A nanobody against a bacterial carrier domain-containing protein

The nanobody covers a mostly helical surface of its target, a bacterial carrier domain-containing protein. This surface combines nonpolar side chains, glutamines that offer hydrogen bonds, and an acidic edge. None of these binders has been made or tested, so every structure and binding effect is a prediction.

Target sequence: MDKAEIVSAVKEQVIVIAKQLGMDASGLNADDIIPATGLLDSAGLMQLIAWYEDFYEIPLSQEEINIDNLGTLDAMACFVLKRKGL

Starting nanobody: QLQLVESGGGLVQPGGSLRLSCEASGFIFSSVYMAWYRQAPGKQRELVAFISKKGRTGYADSVKGRFTISRDNAKNTVYLQMNSLRPEDTAIYYCAKTHNPGNLYNPDYWGKGTPVTVSS

Co-folded model of the target and the binder:
């Protein structure tokens, strides 16, 4: 599991969630601030977090759910790699 | 037999509260995501709230701060506490389950629904 694979997987999930909301996330860049794009609503953002936590088997505390850790595709990829010691 | 049975709906005045329950059977309750949806007359069914198998919750913007989803794995039950109810909350409320959080808008199984009417 490397960074590029995680970025791709997380982006695919954002695309799926956004499509359910009538939005097109295919142009999302790895450094875009996801909440700032308007692609996902509050429930969609939490759906993404719940999926990420479950798929990568990394439980998140309330304090860890923030823009610095999880606000971009790059950040989410780096965070899971760091948590798994990779 | 897989079952989801909703209860707790009814008629309530604006500003009032209701607590919906959904009792589950026929599957491993602790291994699935649970969600509440609602469908008002003439509208599409919409997600209200979800709760992951580990307790992570999410809410539609229209109910955030007023509704609380919770689960009791010992009782195989998911709840929706609805406070500060408004007429626009009038709908049939459905419980649903899914193994995949990416399928919250296409869950594995739906309950029969419980009607909620908010009217003076």
């Amino acid at each position: 599991m490397d960074k590029a694979e995680i970025v791709s997987a997380v982006k695919e999930q954002v695309i799926v969630i956004a499509k359910q909301l009538g939005m097109d996330a295919s142009g999302l860049n790895a450094d875009d601030i996801i909440p700032a794009t308007g692609l996902l609503d509050s429930a969609g953002l939490m759906q993404l977090i719940a999926w990420y936590e479950d798929f990568y088997e990394i439980p998140l505390s309330q304090e860890e759910i923030n823009i610095d850790n999880l606000g971009t595709l790059d950040a989410m990829a780096c965070f899971v790699l760091k948590r798994k010691g990779l | 037999q897989l079952q989801l049975v909703e209860s707790g709906g009814g008629l309530v005045q604006p500003g009032g509260s209701l607590r919906l329950s959904c009792e589950a059977s026929g599957f491993i309750f602790s291994s699935v995501y649970m969600a509440w949806y609602r469908q008002a007359p003439g509208k599409q069914r919409e997600l209200v709230a979800f709760i992951s198998k580990k307790g992570r919750t999410g809410y539609a913007d229209s109910v955030k701060g007023r509704f609380t989803i919770s689960r009791d794995n010992a009782k195989n039950t998911v709840y929706l506490q609805m406070n500060s109810l408004r007429p626009e909350d009038t709908a049939i409320y459905y419980c649903a389950k899914t193994h995949n959080p990416g399928n919250l808008y296409n869950p594995d199984y739906w309950g029969k629904g419980t009607p909620v009417t908010v009217s003076s």

Numbering runs sequentially along each chain rather than by an antibody scheme. The binder's CDR2 loop lies over target M46, A50, E53 and D54, while CDR3 reaches target Q20, Q47 and W51.

1. What does an added hydroxyl do in F50Y? Binder F50, in CDR2, rests against target M46, Q47 and A50. The mutant is predicted to bind far worse than the start and has no reliable placement on the target. The hydroxyl may crowd the site or be buried without a hydrogen-bond partner.

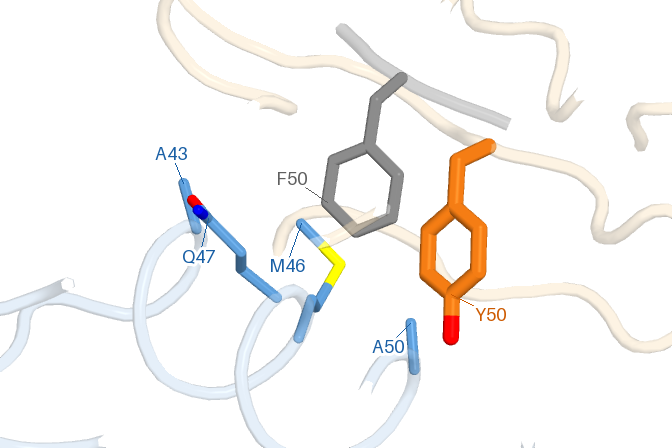
F50Y is shown with the old side chain in gray, the new one in orange, and target M46, Q47 and A50 in blue. Each close-up shows one of several predicted models, with close polar atoms joined by dashes; the description keeps to bonds found in a majority of the models.

2. How does CDR2 take R56V with T57Y? Binder R56 lies along target M46 and A50, forms a salt bridge with E53 and hydrogen-bonds to the L60 backbone; binder T57 only grazes target M46. Predicted binding is far worse, with no clear docking position. Losing arginine's polar contacts is a plausible cause, though the bulky tyrosine could contribute.

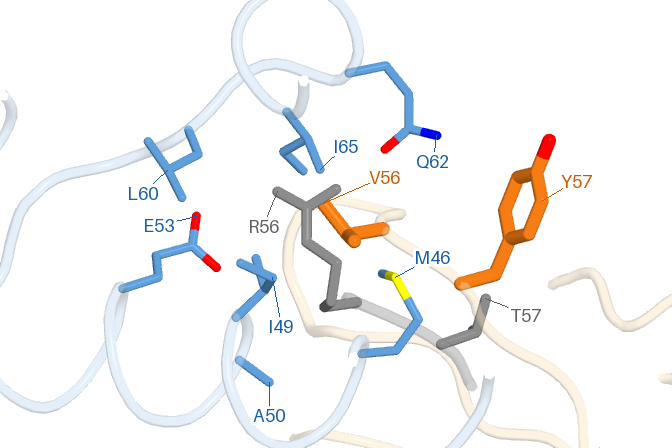
R56V and T57Y appear with target M46, A50, E53 and L60.

3. Does the choice of positive side chain matter in K54R? Binder K54, in CDR2, makes no lasting target contact. This mutant is predicted to bind better and becomes the best design so far. R54 lies against target E53 and forms a salt bridge with target D54, while binder K64 gains a hydrogen bond to target S42. Arginine's longer reach and broad charged tip probably suit the acidic edge.

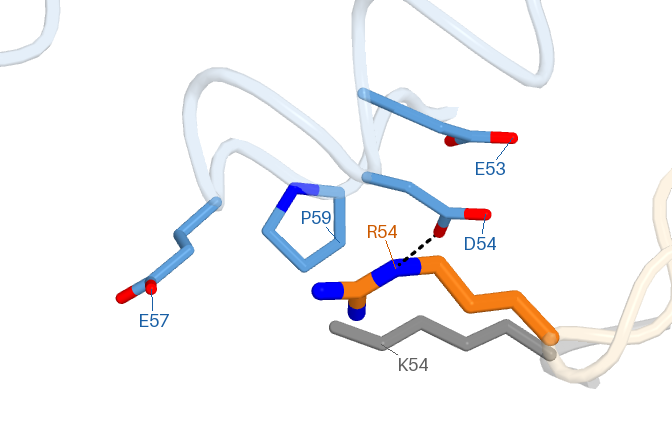
K54R is drawn with target E53, D54, E57 and P59.

4. With K54R in place, what comes of G102I in CDR3? Binder G102 hydrogen-bonds through its backbone to target Q20. Predicted binding is about the same, so glycine stays. Isoleucine keeps that bond, adds a backbone bond to target Q47 and touches target Q13, V16, I17 and W51. The contacts do not explain why this brings no gain.

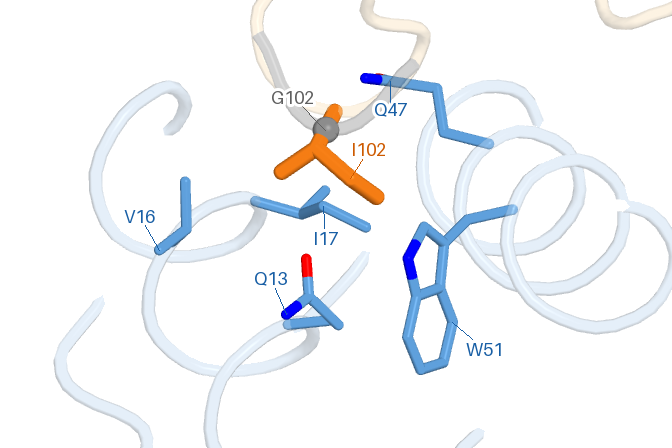
G102I is shown among target Q13, V16, I17, Q47 and W51.

5. What about a shorter polar side chain, R56N? Binder R56 now touches target I65 as well as M46 and A50, and retains its bonds to E53 and L60. The mutant is predicted to bind far worse, and its position is uncertain. Asparagine probably replaces neither arginine's charged tip nor its nonpolar stem.

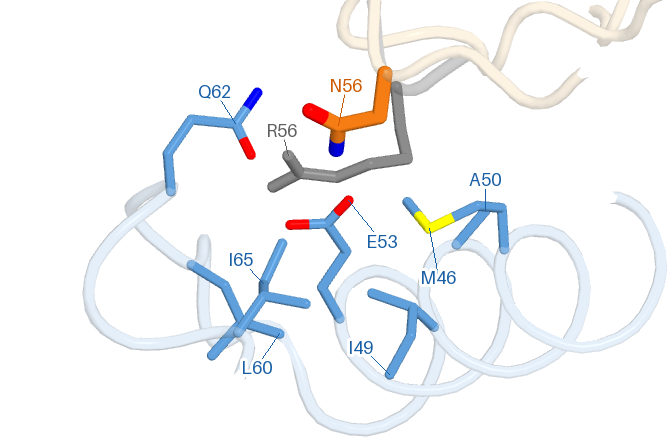
R56N is laid onto the earlier design's pose beside target M46, A50, E53 and L60.

6. How do R56I and Y105D fare together? Binder R56 spans the target from M46 to E53 and L60, and binder Y105, in CDR3, leans on target Q20. The pair is predicted to bind far worse than the best design so far. No dependable complex emerges, perhaps because this design relies on arginine's polar bonds, although the lost aromatic ring may also matter.

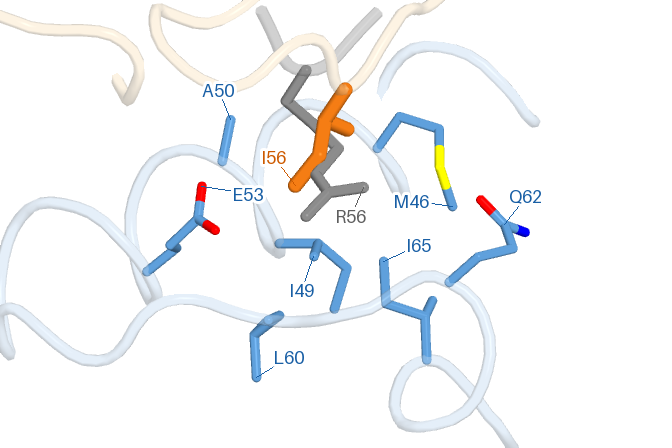
R56I appears with target M46, I49, A50 and E53.

7. What does R56V do alone? The swap replaces the same arginine, with its salt bridge to target E53 and hydrogen bond to target L60. Binding is predicted to be far worse, with no settled orientation. Valine therefore needs no help from T57Y to harm this design, presumably because it is short and cannot make either bond.

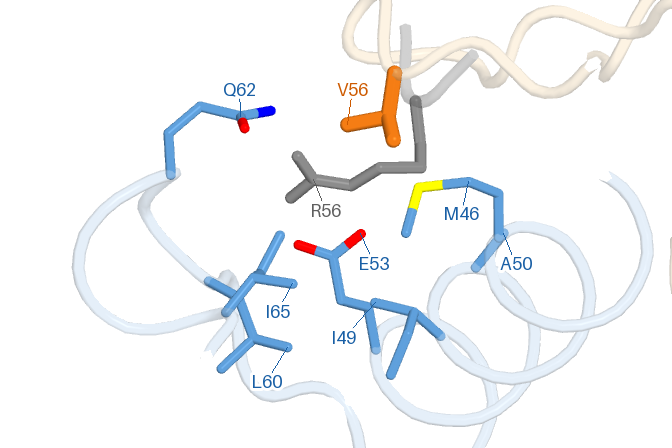
R56V is drawn beside target M46, A50, E53 and L60.

8. What follows from G58V in CDR2 with L104S in CDR3? Binder G58 just brushes target M46, and binder L104 sits against target Q47. This mutant is predicted to bind far worse and cannot be placed reliably. Valine may crowd the interface, or serine may give up useful packing; the pair cannot separate these effects.

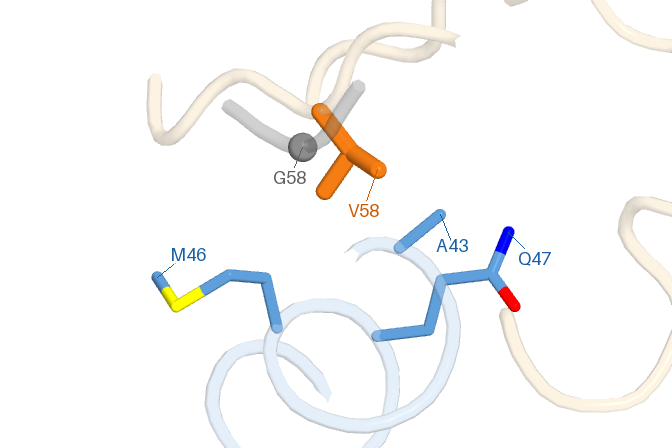
G58V is shown with target A43, M46 and Q47.

9. Where do Y33L and N103D lead? Binder Y33, in CDR1, touches target A50 and D54, hydrogen-bonding to D54 and the A50 backbone. Binder N103, in CDR3, hydrogen-bonds to target Q20. The mutant is predicted to bind better, and both swaps join K54R in the best design so far. L33 has no steady target contact, while D103 keeps the Q20 bond. Binder R56 gains target I49, binder P101 gains target D54, and binder G102 trades its bond to target Q20 for one to Q13. Binder F50 and K64 lose target A50 and S42, respectively. The loops may settle more favorably, but neither swap can be credited alone.

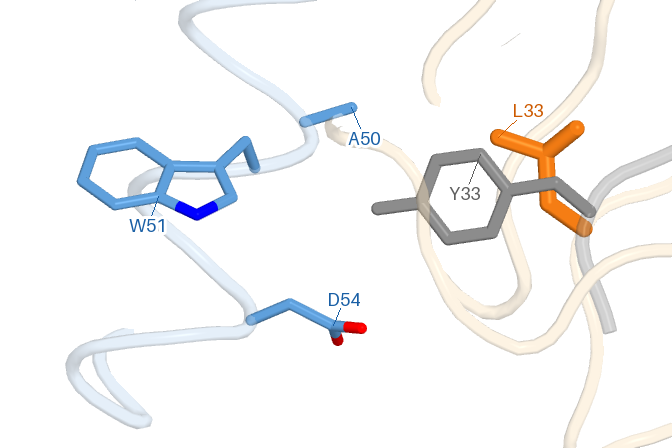
Y33L appears with target A50, W51 and D54.

10. What happens with Y59R and L104V? Binder Y59, in CDR2, skims target S42 and A43, while binder L104 contacts target Q47. Predicted binding is worse. R59 stays peripheral, but the binder shifts, bringing V104 against target E12, Q13 and V16. CDR2 gains some packing, yet binder R56 loses target I65 and binder P101 loses its backbone bond to target Q47. Those losses may outweigh the gains.

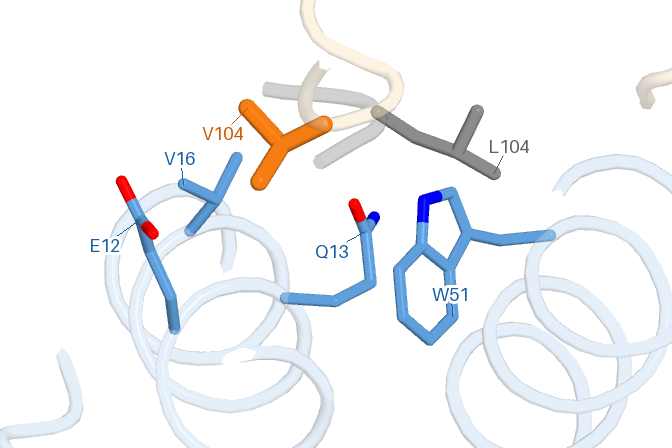
L104V is shown near target E12, Q13 and V16, with the old binder laid onto the new pose.

11. How does the interface respond to R54N with G102L? Binder R54 engages target E53 and D54, and the backbone of binder G102 bonds to target Q13 and Q47. The mutant is predicted to bind far worse, leaving no trustworthy arrangement. Since isoleucine is tolerated at binder position 102, the lost salt bridge is a reasonable suspect, although leucine differs in shape and enters a different design.

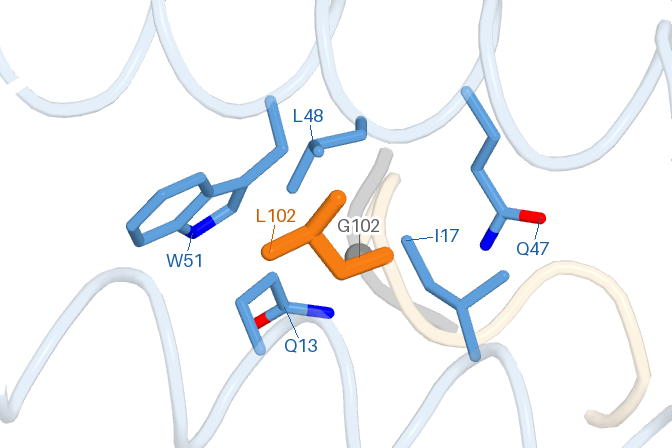
G102L is laid onto the earlier design's pose among target Q13, I17, Q47 and W51.

12. What is the effect of S30R with P101L? Binder S30, in CDR1, has no regular target partner. Binder P101, in CDR3, nestles against target A50, W51 and D54, with a backbone bond to Q47. Far worse binding is predicted. R30 finds no partner either, and L101 keeps all those contacts except D54. Binder G102 loses its bonds to target Q13 and Q47, though new hydrogen bonds form to target Q20, S42 and A43. Proline's rigidity may help shape CDR3, but the contacts hardly explain so large a drop.

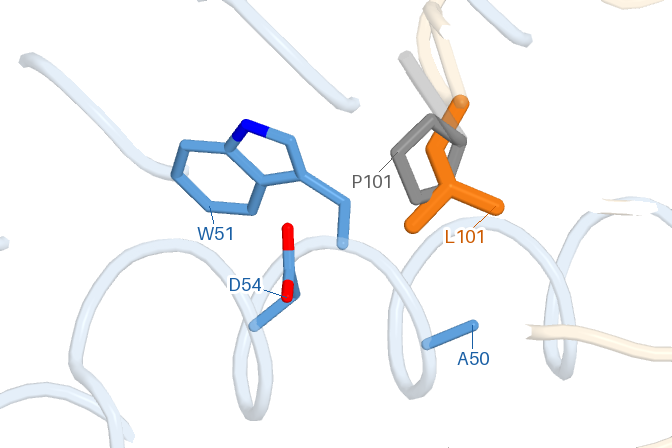
P101L is drawn with target A50, W51 and D54.

13. What do F50T and R56P do to CDR2? Binder F50 covers target M46 and Q47; binder R56 touches target M46, I49, A50 and I65 and bonds to E53 and L60. This pair is predicted to bind far worse, with no well-defined complex. Threonine probably supplies too little nonpolar surface, and proline may distort the loop.

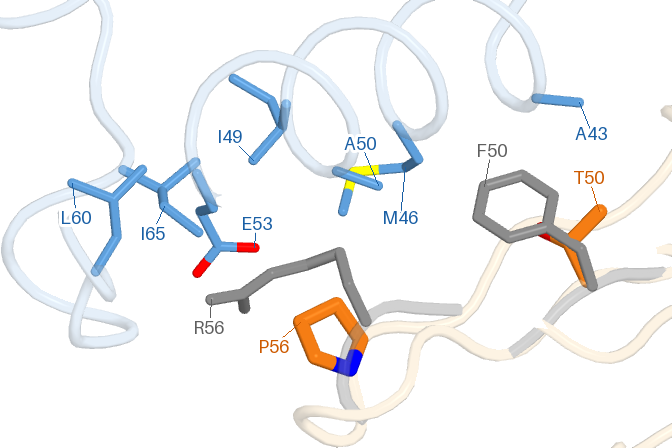
F50T and R56P are laid onto the earlier design's pose near target M46, I49, A50 and E53.

14. How about two new charges in CDR3, P101K and Y105E? Binder P101 meets target Q47, A50, W51 and D54, and binder Y105 rests on target Q20. The prediction is for far worse binding. K101 makes no stable contact, E105 only brushes target V16 and Q20, and binder D103 loses its bond to Q20. Losing proline's snug fit is a likely factor, though neither mutant at 101 isolates it.

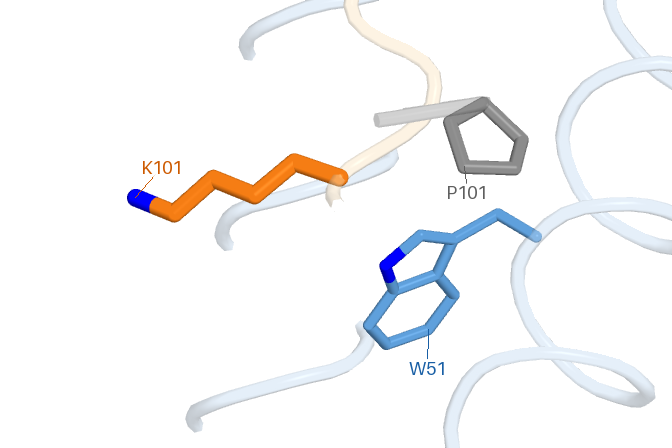
P101K is shown beside target W51, with the old binder laid onto the new pose.

15. What changes when K53I trades charge for a nonpolar side chain? Binder K53, in CDR2, forms a salt bridge with target D54. The mutant is predicted to bind worse. Isoleucine still touches D54 but cannot pair with its charge, which suggests that the salt bridge matters more here than contact alone.

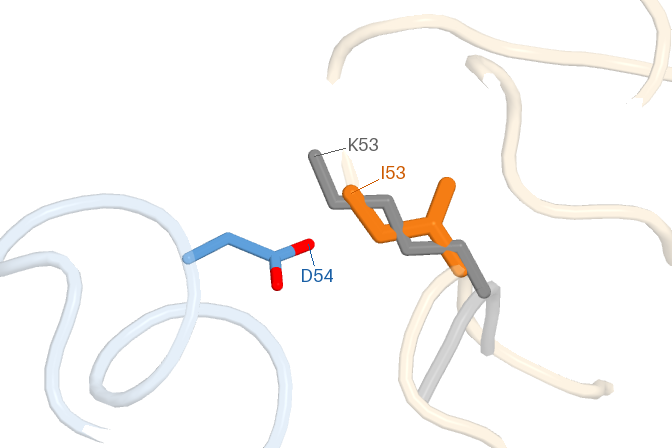
K53I appears beside target D54.

16. What do R56I and Y105D do in the design carrying Y33L and N103D? Binder R56 contacts target M46, I49, A50 and I65 and bonds to E53 and L60, while binder Y105 touches target Q20. This time the mutant is predicted to bind better, and both swaps are kept. I56 sits against target I49, A50 and E53, and D105 stays against Q20. The hydrogen bond to target S42 passes from binder D61 to K64. Y33L and N103D may seat the loops so that compact packing can replace arginine's bonds, but the contacts do not fully explain the reversal.

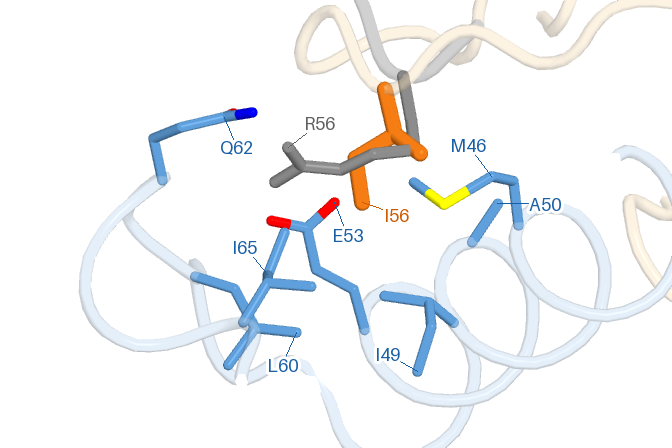
R56I is drawn with target M46, I49, A50 and E53.

The best design overall carries Y33L, K54R, R56I, N103D and Y105D. It is predicted to bind far better than the start, and its interface is modelled with confidence.

Final nanobody: QLQLVESGGGLVQPGGSLRLSCEASGFIFSSVLMAWYRQAPGKQRELVAFISKRGITGYADSVKGRFTISRDNAKNTVYLQMNSLRPEDTAIYYCAKTHNPGDLDNPDYWGKGTPVTVSS

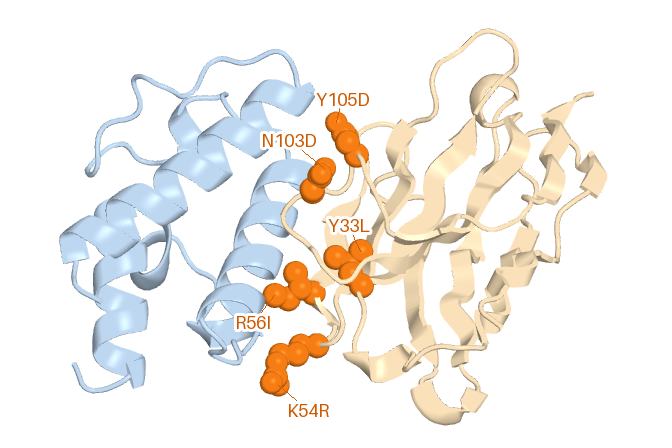
The final complex shows the target in pale blue and the binder in pale orange, with side chains that differ from the start as orange spheres.

What, then, does this target want? At its acidic edge, the predictions favor positive side chains: binder K53 pairs with target D54, and arginine is preferred at binder position 54, finally resting against target E53 and P59. Over target M46 and Q47, they favor phenylalanine at binder position 50. In CDR3, the favored design keeps P101 against target A50 and W51, backbone bonds from P101 and G102 to target Q47, L104 against that same glutamine, and a hydrogen bond from D103 to target Q20.

The predictions argue against tyrosine at binder position 50, isoleucine at 53, and valine or asparagine at 56 where tried. Paired swaps also counsel caution in replacing binder P101 or L104. Binder position 56 needs context: arginine is favored in the earlier designs, while isoleucine with D105 is favored only once L33 and D103 are present. A swap is therefore best judged within the design that carries it, and extra contacts alone do not ensure better predicted binding.